User: The target is the NIF system FeS cluster assembly NifU N-terminal domain-containing protein, and the binder is a nanobody.

Target sequence: MEKGIPSDMYREHILELYKSPSNFGTLKNPSHESTEYNSVCGDEITIQLLIKNKVVKDIKFSGSGCVISTVSASLLTDKIKGMSPEDVKELSNKDILKLLKIKITPARIKCALLSLEAAKKALK

Starting nanobody: QVQLVESGGGLVQPRGSLRLSCAASGFTFSDAQMSWYRQAPGKEREMVSTINGFNGITNYSDSVKGRFTISRDNAKNTVYLHMNSLKPEDTAVYYCNAHDLEYDPWGQGTQVTVSS

How does this design sit on the target?

Reply: The predictions give it no reliable placement. Every structure here, like every gain, loss or neutral effect, is a computational estimate rather than a measurement. Residues are numbered sequentially along each chain, not by an antibody scheme. Each trial starts from the best design so far, called the template, and is compared with it.

User: How does the Q33L variant bind compared with the starting design?

Reply: It is predicted to bind more weakly. The substitution replaces a polar amide in CDR1 with a hydrophobic side chain, but neither version has a dependable pose, so contacts cannot explain the drop. The starting design remains the template.

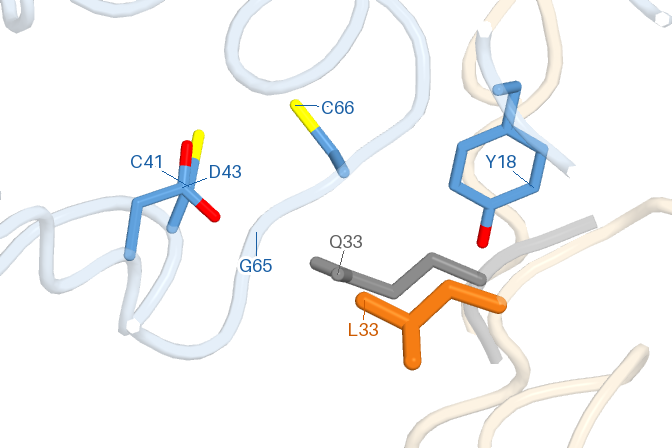
Q33L, with the old side chain in gray, the new one in orange and target residues, including Asp43, Gly65 and Cys66, in blue. Only one of the repeated predictions is pictured each time, with dashes for its possible hydrogen bonds; only those that persist from model to model count as bonds in the text.

User: Does H99R confer improved recognition of the target?

Reply: Yes, predicted recognition improves, and the nanobody now has a credible pose. Arg99 in CDR3 forms a salt bridge with target Asp43, hydrogen bonds to the backbone of Cys41 and rests against Cys41, Cys66 and Arg108. Arginine's reach and positive charge plausibly suit this site better than histidine does, despite the like charge of target Arg108 nearby. H99R is carried forward.

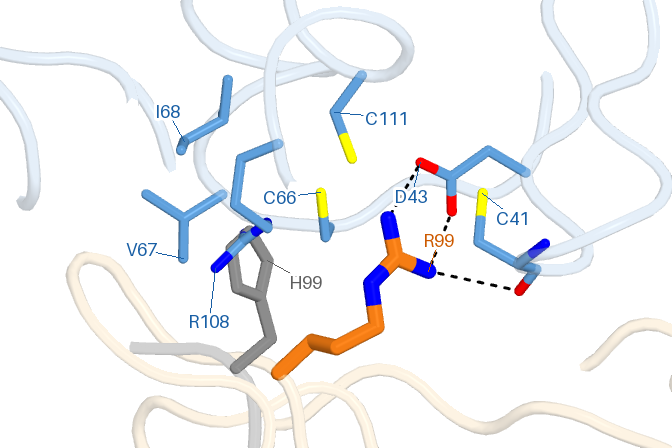
H99R beside target Cys41, Asp43, Cys66 and Arg108.

User: Will N52D let the binder engage the target more strongly?

Reply: Yes, it is expected to engage more strongly. Asn52 in CDR2 only grazes target Tyr18, Ser64 and Gly65, whereas Asp52 settles against the Ser64 and Gly65 loop and hydrogen bonds to the Gly65 backbone. Binder Gln33 also gains contact with Gly65, and the backbone of binder Gly53 bonds to target Tyr18. A carboxylate is a good hydrogen bond acceptor, which may help seat this region. N52D joins the template.

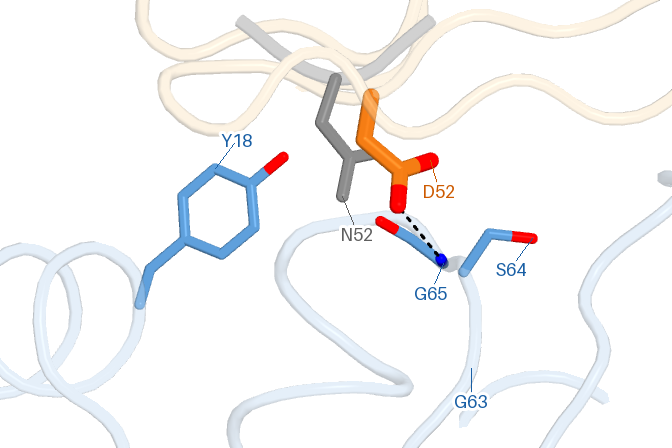
N52D with target Tyr18, Gly63, Ser64 and Gly65.

User: Does A32E make this a better binder?

Reply: No, it is predicted to be a far worse one. Ala32 in CDR1 makes only glancing contact with target Tyr18, and with glutamate there the nanobody loses its defined placement. The position may not accommodate a larger, charged side chain, though there is no trustworthy pose to confirm that. Ala32 stays.

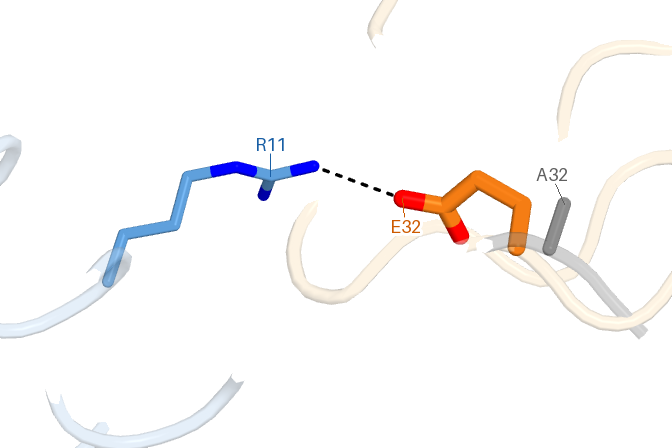
A32E shown with target Arg11.

User: In which direction does D104E shift predicted affinity?

Reply: In neither; it is about unchanged. Asp104 in CDR3 brushes target Ala107 and Arg108, while the longer Glu104 lies against Arg108 and forms a salt bridge with it. The cost of shedding water and ordering a flexible side chain may cancel the attraction. The template keeps Asp104.

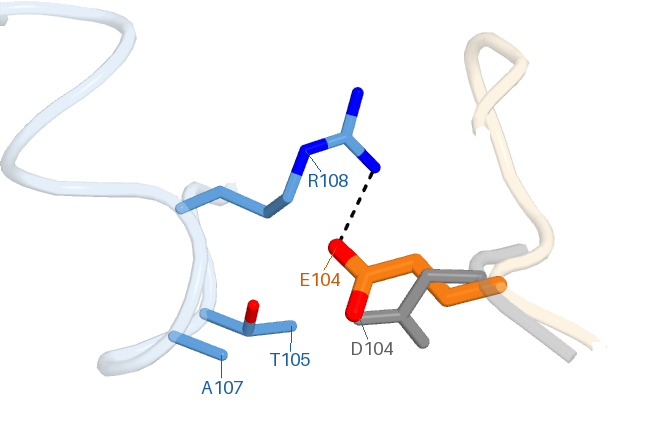
D104E near target Thr105, Ala107 and Arg108.

User: How would you characterise the impact of F54Y on the bound state?

Reply: The modelled bound state is stabilised. Both rings at this CDR2 position lean on Tyr18 and Lys19 in a target helix, so the contacts do not explain the gain. Tyrosine's hydroxyl may simply suit a partly exposed site. F54Y is kept.

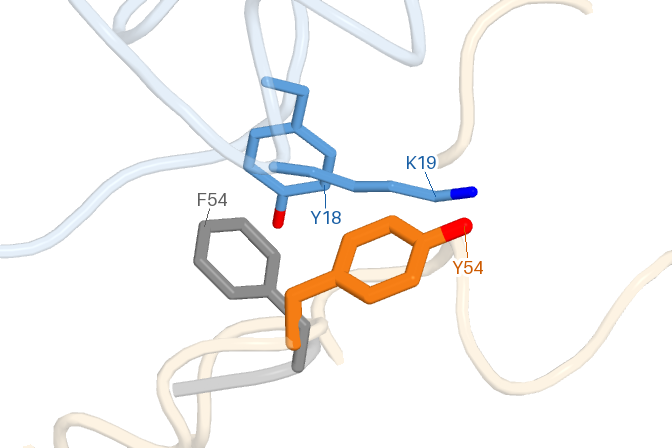
F54Y beside target Tyr18 and Lys19.

User: Describe how the R99P variant binds compared with the template.

Reply: It is predicted to bind far more weakly. Arg99 supplies a salt bridge to target Asp43 and contact with Cys41, Cys66 and Arg108; with proline, no convincing pose remains. Proline lacks both the charge and the reach, and its ring may also distort the CDR3 backbone. Arg99 is retained.

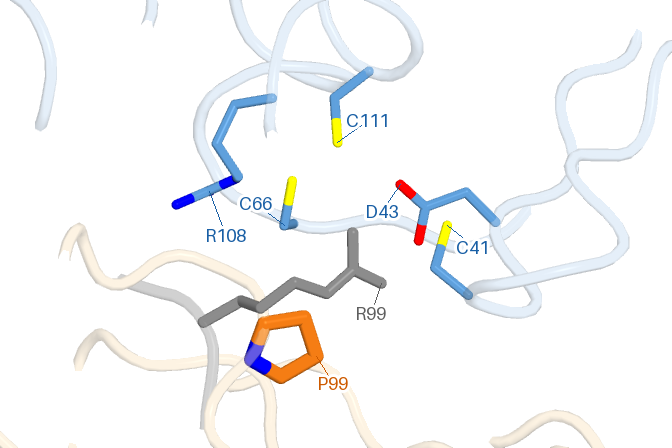
R99P laid onto the earlier design's pose, with target Cys41, Asp43, Cys66 and Arg108.

User: Does G53S improve recognition?

Reply: No, computed recognition is essentially unaffected. Gly53 in CDR2 already hydrogen bonds to target Tyr18 through its backbone. Serine also bonds to Tyr18 and adds some packing against it, which apparently amounts to an even exchange. Gly53 remains in the template.

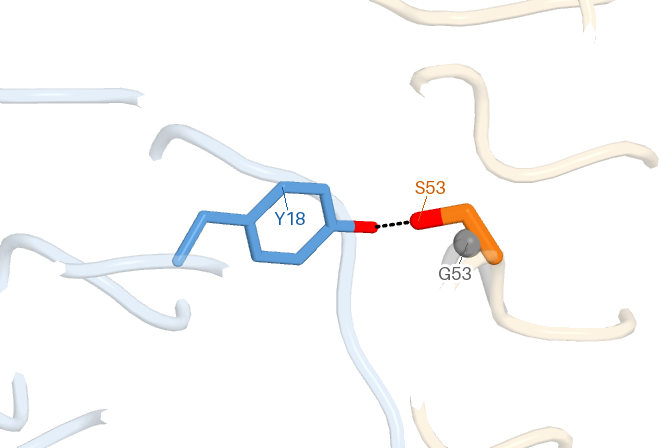
G53S next to target Tyr18.

User: Will Q33K together with D52N let the binder engage more strongly?

Reply: No, far less strongly, according to the prediction. Binder Gln33 hydrogen bonds to target Asp43 and touches Gly65 and Cys66. Lys33 makes a salt bridge with Asp43, bonds to the Gly42 and Ser64 backbones and keeps the Cys66 contact, but leaves Gly65. Binder Asn52 retains the Ser64 contact and the bond to the Gly65 backbone, yet no longer packs against Gly65, and binder Arg99 loses target Cys66.

Looser packing on this loop may outweigh the new polar contacts. The earlier gain from N52D makes its reversal a suspect, but this trial does not separate the substitutions. Neither is adopted here.

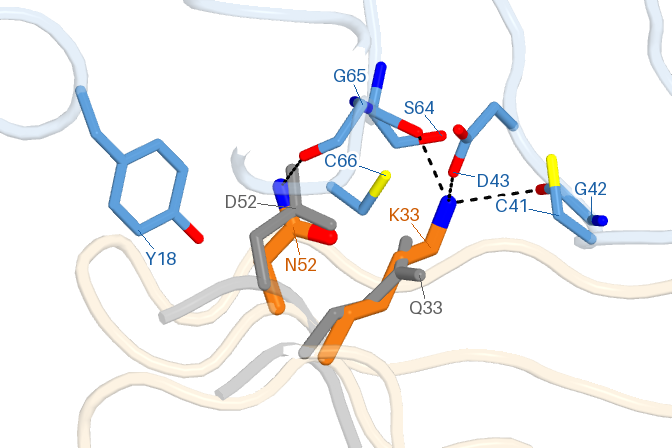
Q33K and D52N with target Gly42, Asp43, Ser64, Gly65 and Cys66.

User: Does N55F make the nanobody a better binder?

Reply: No, the prediction is for a worse one. Asn55 in CDR2 hardly reaches target Phe24. Phe55 finds contact with target Pro21, but binder Asp52 loses its packing on Ser64 and Gly65 and its bond to the Gly65 backbone. The bulky ring seems to draw CDR2 away from a more valuable interaction. Asn55 stays.

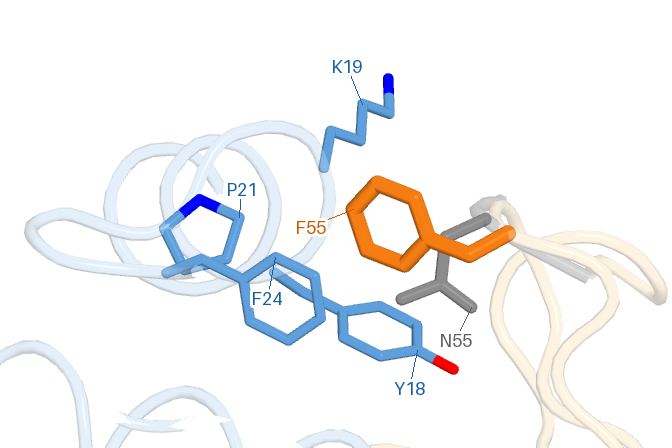
N55F near target Tyr18, Lys19, Pro21 and Phe24.

User: Predict the direction in which Q33K with D100E shifts affinity.

Reply: Upward; affinity is expected to rise. Lys33 replaces glutamine's hydrogen bond to target Asp43 with a salt bridge, bonds to Ser64 and the Gly42 backbone, and still lies against Gly65 and Cys66. In CDR3, Glu100 keeps the backbone hydrogen bond that Asp100 makes to target Arg108 and adds a salt bridge to Arg11. Binder Asp52 gains a bond to target Ser64, while binder Arg99 gives up its contact with Cys66.

Both longer side chains reach an opposite charge, which plausibly helps, though neither can take the credit alone. Both enter the template.

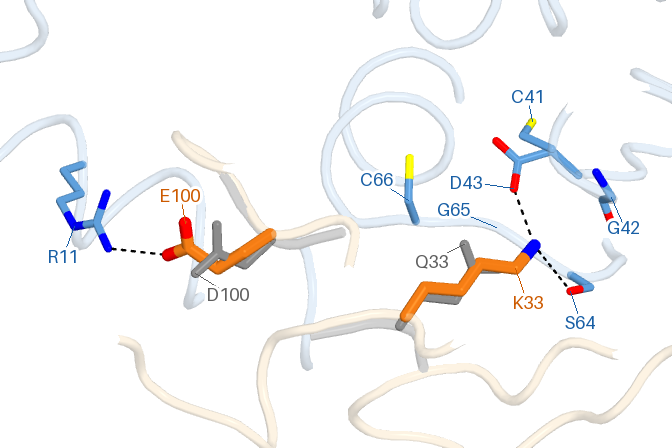
Q33K and D100E with target Arg11, Gly42, Asp43, Ser64 and Cys66.

User: Does D31L confer better recognition of the target?

Reply: No, predicted recognition stays about the same. Asp31 in CDR1 touches target Leu15, and leucine extends that contact along the helix to Tyr18 and Lys19. The site may be too exposed for extra hydrophobic contact to pay off. The template keeps Asp31.

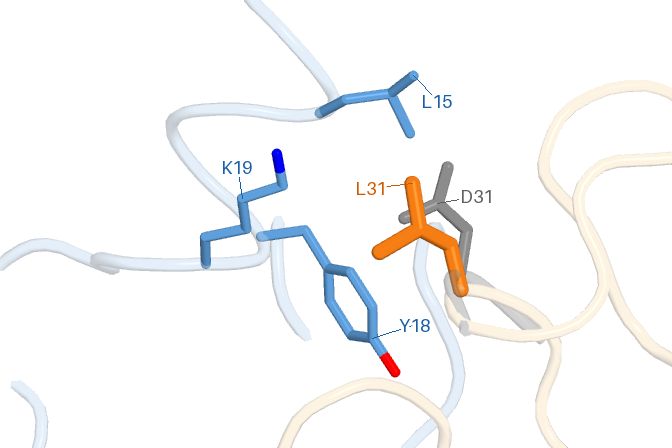
D31L beside target Leu15, Tyr18 and Lys19.

User: Will R99E let the binder hold the target more strongly?

Reply: No, the modelled hold is far weaker. In the current template, Arg99 rests on target Cys41 near Arg108 and no longer bridges to Asp43. Glutamate removes the like-charge pairing with Arg108 but creates another with Asp43, and it touches Cys66 instead of Cys41. Binder Lys33 loses its bonds to target Gly42 and Ser64, and binder Asp52 loses its bond to Ser64. A negative charge beside Asp43 probably upsets this polar network. Arg99 stays.

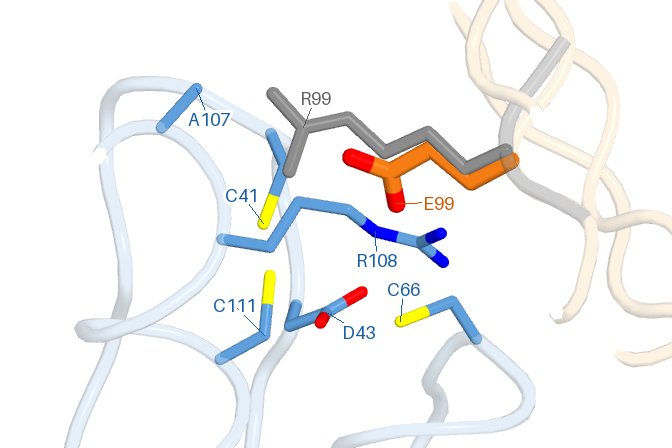
R99E with target Cys41, Asp43, Cys66 and Arg108.

User: Is the nanobody a better binder with L101F?

Reply: No, it is computed to be a worse one. Leu101 in CDR3 nestles against target Arg11, Ile14 and Val67. Phenylalanine keeps those partners and also reaches target Ile102, so lost contacts are not the explanation. A rigid, flat ring may fit this largely hydrophobic patch less comfortably than leucine's branched chain. Leu101 is retained.

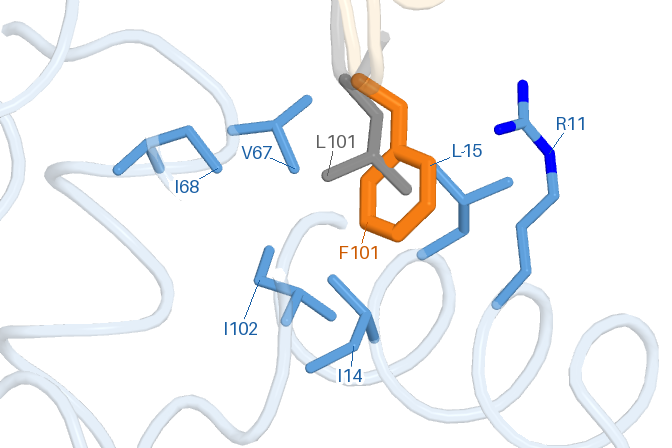
L101F among target Arg11, Ile14, Val67 and Ile102.

User: Which way does affinity move with Y54A and E100L together?

Reply: Neither way; predicted affinity is roughly unchanged. Tyr54, which in this template leans on target Lys19, gives way to an alanine that touches Tyr18 and makes a backbone hydrogen bond to it. Leu100 keeps the backbone bond to target Arg108 but forfeits the salt bridge to Arg11.

Meanwhile, salt bridges appear between binder Asp31 and target Lys19, and between binder Asp104 and target Arg108. These may offset the losses, although the separate effect of each substitution is unknown. The template is unchanged.

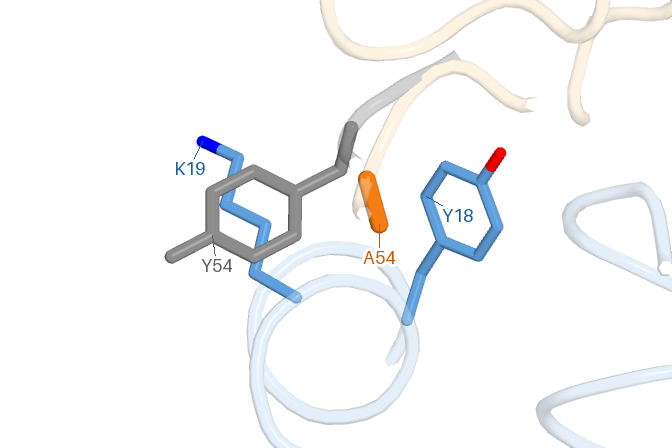
Y54A beside target Tyr18 and Lys19.

User: What impact does D52E have on the bound state?

Reply: The predicted bound state is greatly destabilised. Like Asp52, Glu52 sits against target Ser64 and Gly65 and hydrogen bonds to Ser64 and the Gly65 backbone, so the contacts do not account for the loss. One possibility is that the extra methylene makes those same bonds achievable only under strain. Asp52 stays.

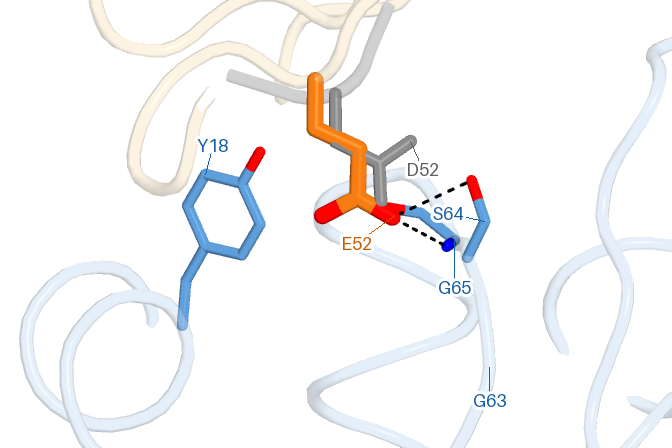
D52E with target Tyr18, Gly63, Ser64 and Gly65.

User: How does the K33N variant bind relative to the template?

Reply: It is expected to bind much more weakly. Asn33 keeps only the contact with target Cys66, losing lysine's salt bridge to Asp43, its bonds to Gly42 and Ser64, and its packing against Gly65. Binder Asp52 also lets go of Ser64. A short, neutral side chain appears unable to span this site as lysine does. Lys33 remains.

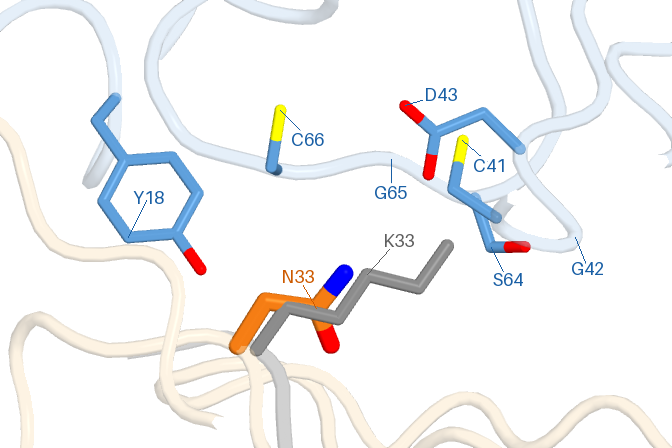
K33N with target Gly42, Asp43, Ser64, Gly65 and Cys66.

User: Does R99I improve recognition of the target?

Reply: No, predicted recognition worsens. Isoleucine keeps arginine's contact with target Cys41, adds Cys66 and removes the like charge near Arg108. That target arginine gains a backbone hydrogen bond with binder Leu101 and a salt bridge with binder Asp104, but Leu101 slips off target Val67. This shift in CDR3, or the loss of a long, positive side chain in the neighbourhood of Asp43, may outweigh the gains. Arg99 is kept.

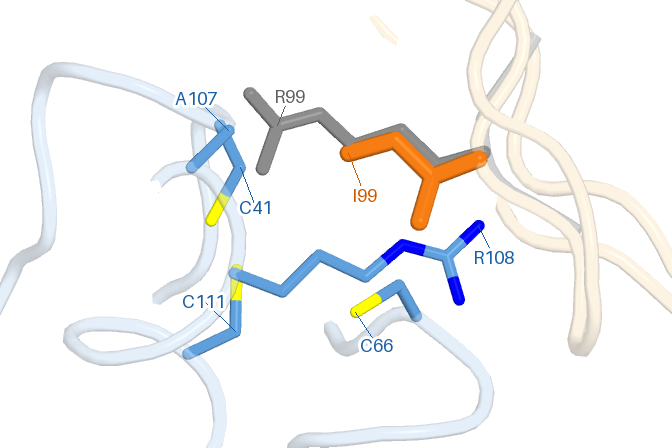
R99I near target Cys41, Cys66 and Arg108.

User: Which design is best overall?

Reply: It is the template carrying Q33K, N52D, F54Y, H99R and D100E. It is predicted to bind far better than the starting design, with moderate confidence in the modelled interface. Whether it really binds is unknown.

Final sequence: QVQLVESGGGLVQPRGSLRLSCAASGFTFSDAKMSWYRQAPGKEREMVSTIDGYNGITNYSDSVKGRFTISRDNAKNTVYLHMNSLKPEDTAVYYCNARELEYDPWGQGTQVTVSS

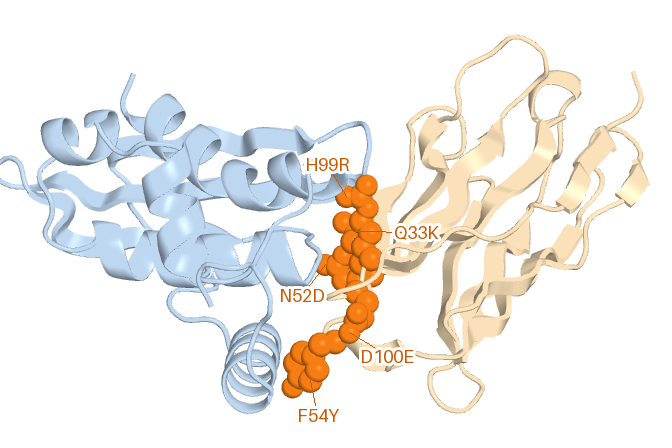
The whole final complex, with the target in pale blue, the binder in pale orange and the side chains that differ from the start as orange spheres.

User: What does this target want from a binder?

Reply: The predictions favor a closely fitted polar network around target Cys41 to Asp43 and Ser64 to Cys66. On the binder, that means a long, positive lysine at 33 to reach Asp43, accompanied by a short aspartate at 52 against Ser64 and Gly65. At 99, arginine fares better than histidine, proline, glutamate or isoleucine.

Around that core, the favored design sets binder Leu101 against target Arg11, Ile14 and Val67, with binder Glu100 and Glu102 pairing with Arg11. Tyrosine is preferred to phenylalanine at 54, although Tyr54 and Glu100 can be replaced together with little predicted change. Binder Ile57 rests on target Ser64, and the binder's framework Tyr37 contacts target Val40, but no trial tests either.

The predictions disfavor asparagine or leucine at 33, asparagine or glutamate at 52, glutamate at 32, and phenylalanine at 55 or 101. Extra contacts at 31, 53 and 104 bring no clear benefit, so they favor preserving the fit of the core over adding contacts around it.